Target, an SH3 domain-containing protein from Sphingobacterium: MTLIDKYKTLLNAAEDLIIEDLQFMERNRVLIIRGVAPNAEAKNKLWDIYSQIDPNFISGEVLLDIDVLPAVKGCKARLFMEDPVLLVHKGPGVELPTIGKIKKGEIVTVVSRANVYWWLVRTDNIEGYCYAENIEQV

Starting binder, an 84-residue minibinder: MSIAELILEIFKQVKEVFEFIDEARVDSSKLEELKDKIEELMEKIRELLPVADKEMVYEFMDVYSKLRISYIDIKEAAEERENQ

Predicted structure:
Amino acid sequence: MTLIDKYKTLLNAAEDLIIEDLQFMERNRVLIIRGVAPNAEAKNKLWDIYSQIDPNFISGEVLLDIDVLPAVKGCKARLFMEDPVLLVHKGPGVELPTIGKIKKGEIVTVVSRANVYWWLVRTDNIEGYCYAENIEQV
Amino acid sequence: MSIAELILEIFKQVKEVFEFIDEARVDSSKLEELKDKIEELMEKIRELLPVADKEMVYEFMDVYSKLRISYIDIKEAAEERENQ
Repeated sequence: MTLIDKYKTLLNAAEDLIIEDLQFMERNRVLIIRGVAPNAEAKNKLWDIYSQIDPNFISGEVLLDIDVLPAVKGCKARLFMEDPVLLVHKGPGVELPTIGKIKKGEIVTVVSRANVYWWLVRTDNIEGYCYAENIEQV
Repeated sequence: MSIAELILEIFKQVKEVFEFIDEARVDSSKLEELKDKIEELMEKIRELLPVADKEMVYEFMDVYSKLRISYIDIKEAAEERENQ
């Protein structure tokens, strides 16, 4: 029985939690699981599931190398660009509908990060997606 | 030294080790020293797991996993060079 077979439940959970760029391999007698979690809660859920299979991590058979997109829930950010406004989109893509604007100097709450390029932001009036290279955390 | 102080010291050493990994990529003569430092740090982390609360345990296991993968990488790189 391979470690992949033994830890199938953990691997299925990683897929269900929408871990991006999910890769796994057996190497040096351990199962290495890599990917990018949408938030810290998803990564911690993987640790919860693994801990139920291997209490106190005694076997050490699994190594979780899961990065978390910056989980900036409730953090403040502002426009970081030369243009006077930043467009807010309905979804994480330039082709998706623009639903509003954020002005230079306006402070917004970063709710989450949809992927490496798009952060979900919130103001008093709007919640939507902004291109991450155009905002900075304060 | 309190448990909290030990934890902070461990995370300081982790940061230093990952900075040293960057240096060792350029200077292979440092690989054995790096391997020894990673081994020592992994053992310290394992000794703290029984006394850490749940959130801290997962943070330690995150760090431990990254250290152990680096350790495996270093061992395999060293073995490859010896066989060249």

The binder began with its third helix lying across the target's helical and strand residues. At one end of the site, the target's aromatic W47 and F57 sat near K43, N44 and D48. The middle offered hydrophobic I32 and L63 beside acidic D65, and R27 and N28 marked the far end. Every structure and binding effect described here was computed, not measured.

## Trial 1: K54->E, I72->L, D73->M, E76->D

Binder K54 formed a salt bridge with target D48, I72 rested on N28, and D73 and E76 both paired with R27. Changing all four was predicted to diminish binding greatly. No reliable bound arrangement emerged. Placing an acid opposite D48 while disturbing both partners of R27 may have loosened both ends of the helix.

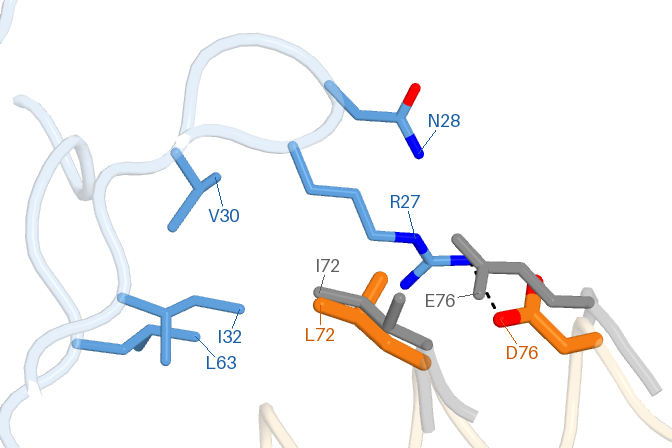
I72->L and E76->D near target R27, N28 and V30, with old side chains gray, new ones orange and target residues blue. Each close-up shows one of several predicted models, with close polar atoms joined by dashes; the text goes by what most predictions agree on, which may be fewer bonds.

## Trial 2: E80->A

Binder E80, late in helix 3, had no persistent contact with the target. Predicted binding was essentially unchanged with alanine. The binder shifted, but A80 made no lasting contact either, and the change was set aside.

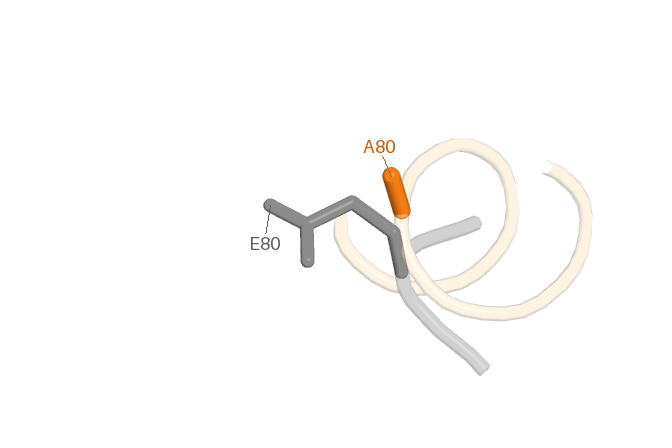
E80->A, with the old binder overlaid on the new pose and no target residue close enough to show.

## Trial 3: S65->W

Binder S65 lay against target L63 and hydrogen-bonded to the backbone of L64. Tryptophan was predicted to diminish binding sharply. It reached W47, Y50, V62, L63 and L64, but the binder moved, separating V57 from target F57 and I69 from target I32. The large ring probably gained its contacts at the expense of the helix's overall fit.

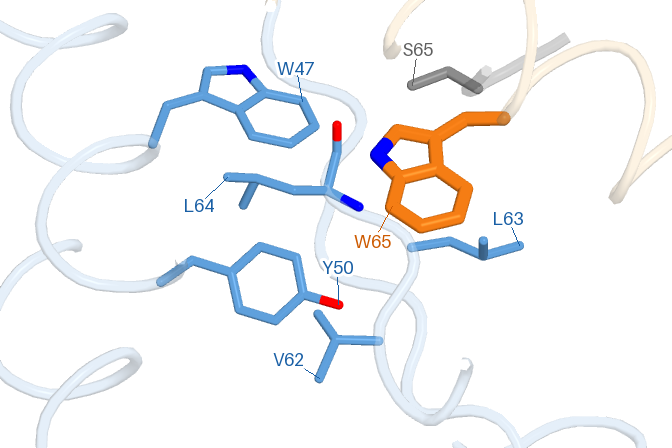
S65->W among target W47, Y50, V62, L63 and L64, with the old binder overlaid on the new pose.

## Trial 4: Y58->V, M61->V, R68->F, E76->M

Binder Y58 and M61 covered target W47 and F57, and Y58 also hydrogen-bonded to D48. R68 touched L63 and the backbone of G60, while E76 paired with R27. Together, the changes were predicted to diminish binding severely, and the binder found no dependable placement. Two short valines may have left the aromatic patch poorly covered, though no single change could be blamed.

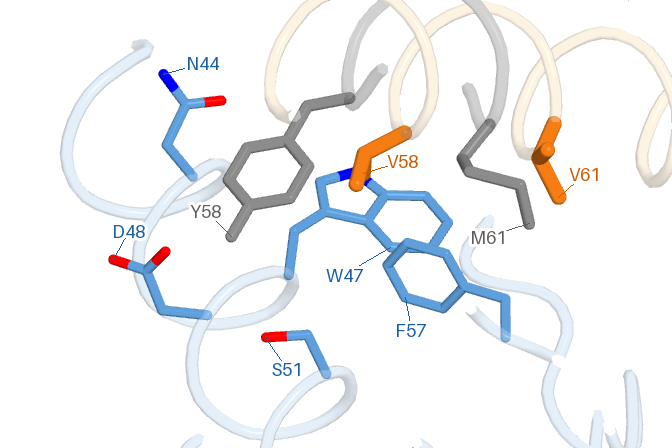
Y58->V and M61->V near target W47, D48 and F57, with the variant overlaid on the earlier pose.

## Trial 5: R68->K

This time binder R68, with its contacts to target L63 and G60, was changed alone. Lysine was predicted to boost binding, and this became the best design so far. K68 gave up the hydrogen bond to G60 but stayed on L63, where binder Y64 joined it. A slimmer side chain may have let the helix settle better around that leucine.

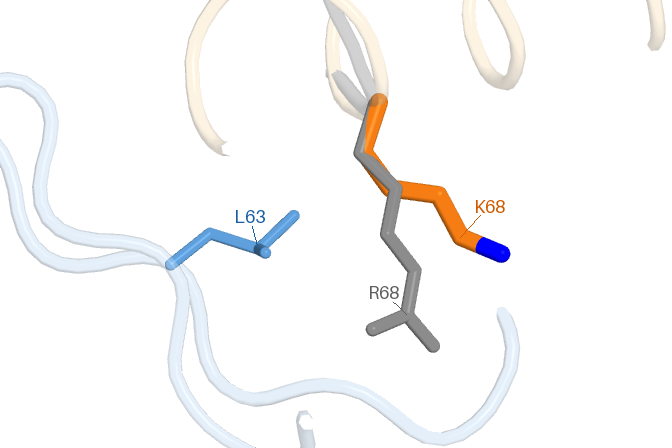
R68->K beside target L63, with the old binder overlaid on the new pose.

## Trial 6: S65->T

In the best design so far, binder S65 touched target L63 and L64 and hydrogen-bonded to the latter's backbone. Threonine made little difference to predicted binding and was not kept. It added contact with D65, but the hydrogen bond disappeared, as did binder Y64's contact with L63. Gains and losses seemed to cancel.

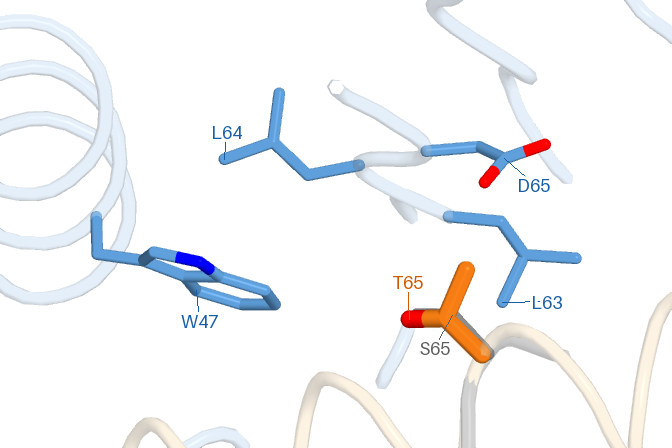
S65->T beside target L63, L64 and D65.

## Trial 7: I69->M

Binder I69 nestled against target I32, L63 and D65. Methionine was predicted to diminish binding. It touched the same three residues, while elsewhere binder R46 gained a backbone hydrogen bond and Y64 left L63. These contacts offered no clear explanation, although branched isoleucine may fit here more firmly than flexible methionine.

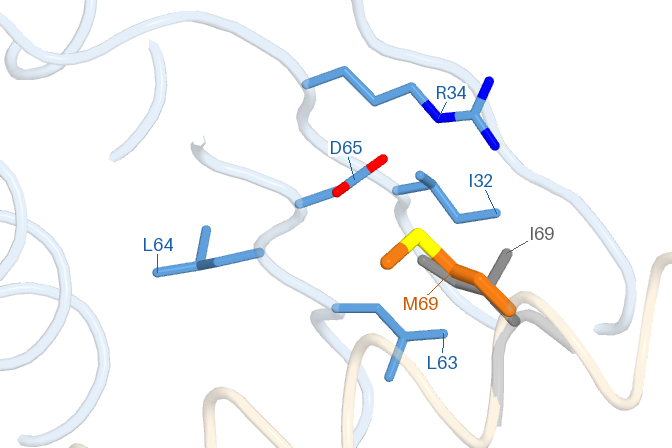
I69->M beside target I32, L63 and D65.

## Trial 8: K54->Y, V57->T, I72->V, E76->Q

Binder K54 and E76 formed salt bridges with target D48 and R27, while V57 touched F57 and I72 touched N28. The combination was predicted to diminish binding heavily. T57 stayed on F57, but Y54 had no lasting partner, V72 only grazed the target, and Q76 held R27 through a neutral hydrogen bond. Losing two charge pairs was a likely contributor.

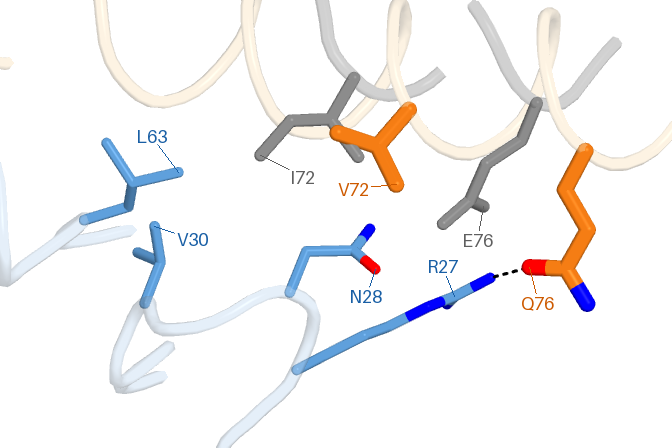
I72->V and E76->Q near target R27, N28 and V30.

## Trial 9: R46->K, V57->A, K68->F, I72->N

Binder R46, in helix 2, hydrogen-bonded to the backbone of target F57. V57 leaned on that same residue, K68 on L63 and I72 on N28. Predicted binding stayed about level, so none of the changes was kept. In a shifted pose, K46 bonded to the backbone of I58, A57 scarcely reached F57, F68 covered V30 and L63, and N72 hydrogen-bonded to R27 and N28. These gains may have been offset by losses, including the salt bridge from binder K66 to target D65.

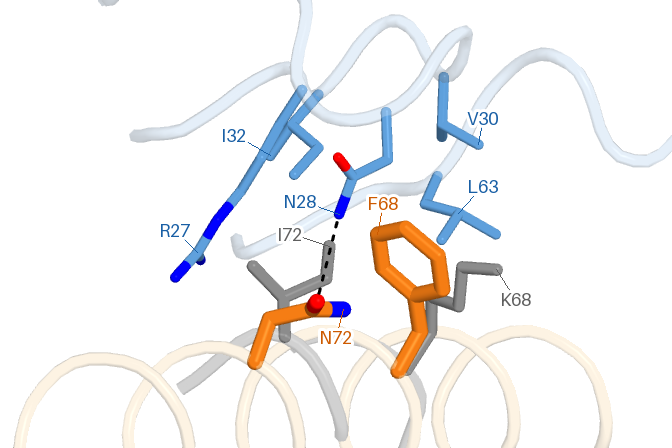
K68->F and I72->N near target R27, N28, V30 and L63, with the old binder overlaid on the new pose.

## Trial 10: I72->V

Binder I72, resting on target N28, was shortened by one carbon. This was predicted to diminish binding. V72 still touched N28 and also reached R27, so the contacts did not account for the decline.

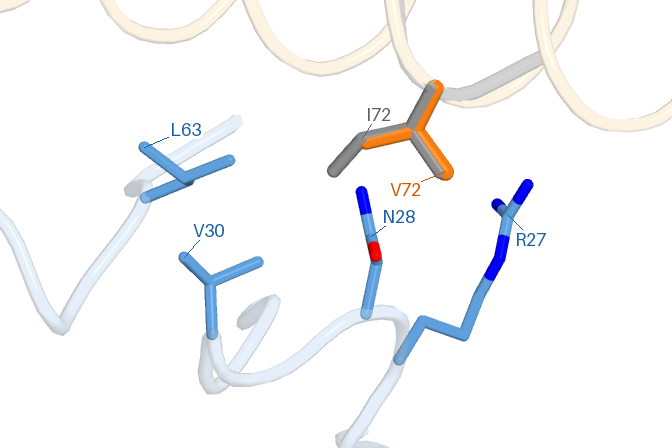
I72->V near target R27 and N28.

## Trial 11: L49->F

Binder L49, in helix 2, just brushed target N56. With phenylalanine, predicted binding hardly moved, and leucine stayed. The ring only skimmed N56 and F57, probably burying too little surface to matter.

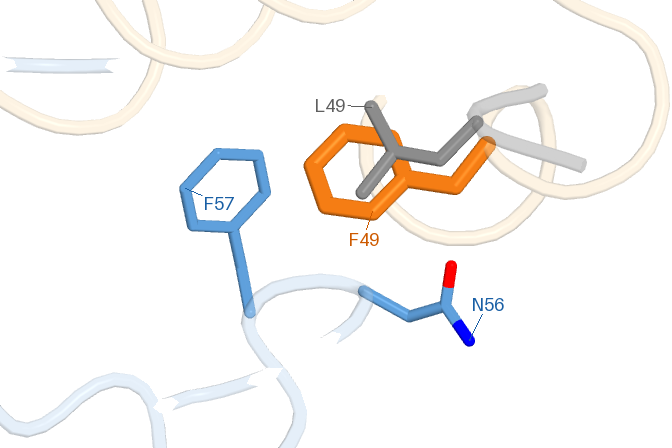
L49->F near target N56 and F57.

## Trial 12: D62->Q

Binder D62, midway along helix 3, formed a salt bridge with target K43 and touched W47. Glutamine was predicted to boost binding and joined K68 in the best design so far. Q62 hydrogen-bonded to W47 and the backbone of I66, and also touched D65. The binder shifted, giving up a few helix 3 contacts but drawing M42, R46 and L49 toward target N56 and F57. A longer, neutral amide may suit this spot because it can donate and accept hydrogen bonds without repelling the target's D65 and D67.

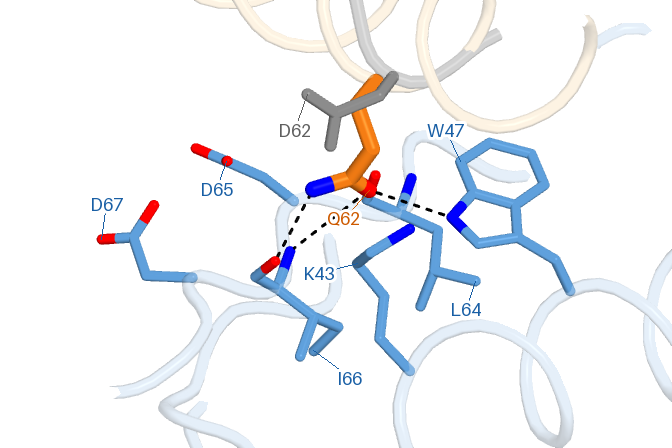
D62->Q among target K43, W47, D65, I66 and D67.

## Trial 13: R46->Y, Q62->K, I69->W, I72->L

Binder R46 bonded to the backbone of target N56 and F57, and Q62 to W47 and I66. I69 lay on I32, R34 and L63, and I72 on N28. A steep drop in binding was predicted for this set. Y46 kept only the N56 bond, K62 lost glutamine's hydrogen bonds, W69 moved toward R27 and V30, and L72 made only faint contact. Added bulk and lost hydrogen bonds may both have unseated the helix.

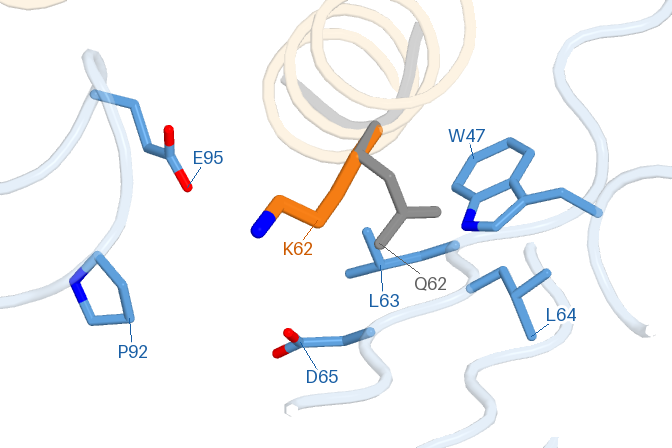
Q62->K near target W47, L64 and D65, with the old binder overlaid on the new pose.

## Trial 14: L49->F, M61->G, Q62->V, E76->R

Binder L49 touched target N56 and F57, M61 covered W47 and F57, Q62 bonded to W47 and I66, and E76 paired with R27. These changes were predicted to diminish binding drastically. The model could not settle on a complex. Several causes were plausible: glycine removes packing and destabilizes helices, valine cannot make glutamine's hydrogen bonds, and arginine would repel R27.

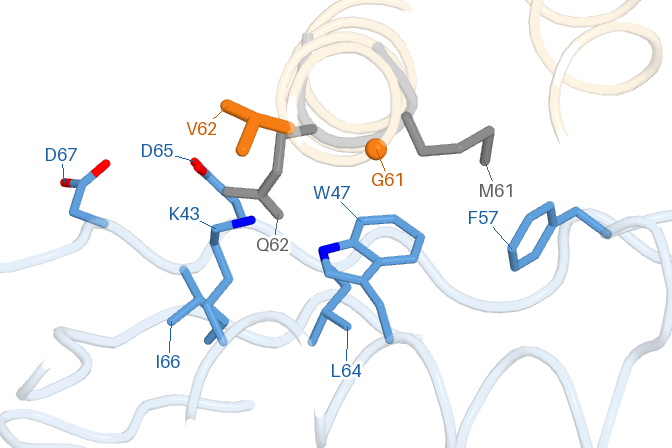
Q62->V and M61->G near target K43, W47, F57 and I66, with the variant overlaid on the earlier pose.

## Trial 15: I72->F

Binder I72, still against target N28, was exchanged for an aromatic residue. The change was predicted to diminish binding. F72 spread over R27, N28, V30 and L63, but the binder shifted and lost M42's contact with F57, along with those from R46 and L49 to N56. Extra bulk at one end apparently cost contacts at the other.

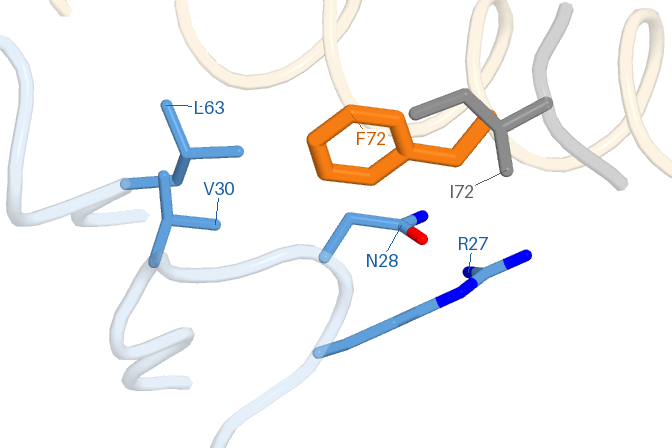
I72->F among target R27, N28, V30 and L63, with the old binder overlaid on the new pose.

## Trial 16: K12->R, E55->L, S65->T, E80->A

Binder K12, in helix 1, and E80 had no regular target partners. E55 touched target N44, and S65 met L63 and the backbone of L64. Together, the changes were predicted to boost binding, and all were kept. R12 and A80 stayed out of the interface, L55 remained on N44, and T65 touched L63, L64 and D65. Binder Q62 also gained a hydrogen bond to target K43. Removing an acid near D48 may have helped, but E55->L was never tested alone, and the earlier neutral results for S65->T and E80->A came from different backgrounds.

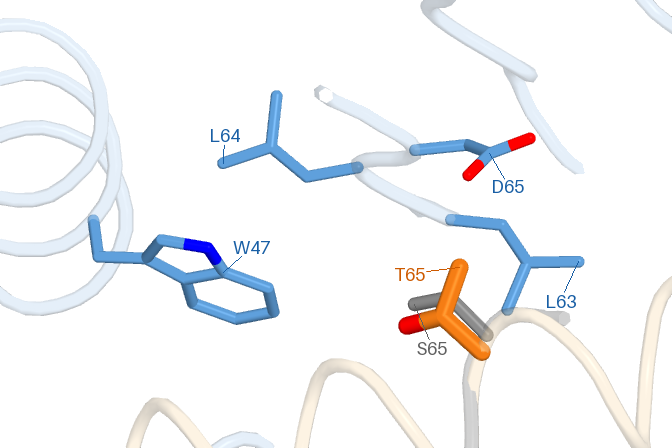
S65->T near target W47, L63, L64 and D65.

## What this target wants

The best design overall carried K12->R, E55->L, D62->Q, S65->T, R68->K and E80->A, and was predicted to bind far better than the start: MSIAELILEIFRQVKEVFEFIDEARVDSSKLEELKDKIEELMEKIRELLPVADKLMVYEFMQVYTKLKISYIDIKEAAEARENQ

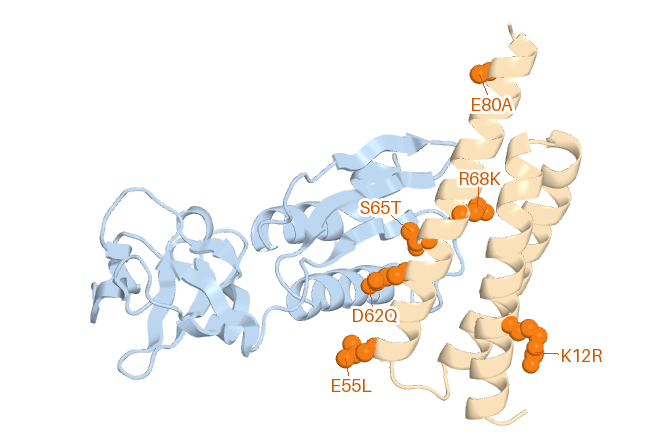
The final complex, with the target pale blue, the binder pale orange and side chains that differ from the start as orange spheres.

The predictions favor large, hydrophobic side chains at binder positions 58 and 61, here tyrosine and methionine, over target W47 and F57, with R46 and L49 engaging the neighboring loop. They also favor complementary charges: binder K54 with target D48, E59 with K43, K66 with D65 and D67, and D73 and E76 with R27. Support for these roles came from the modelled contacts and from combined changes.

Single changes gave firmer guidance. The predictions favor neutral, hydrogen-bonding glutamine at binder position 62, small serine or threonine at 65, lysine over arginine at 68, and isoleucine at 69 and 72. They argue against large rings at 65 or 72, which touched more of the target but displaced the binder, and, less directly, against shrinking 58 and 61 or breaking the salt bridges at either end.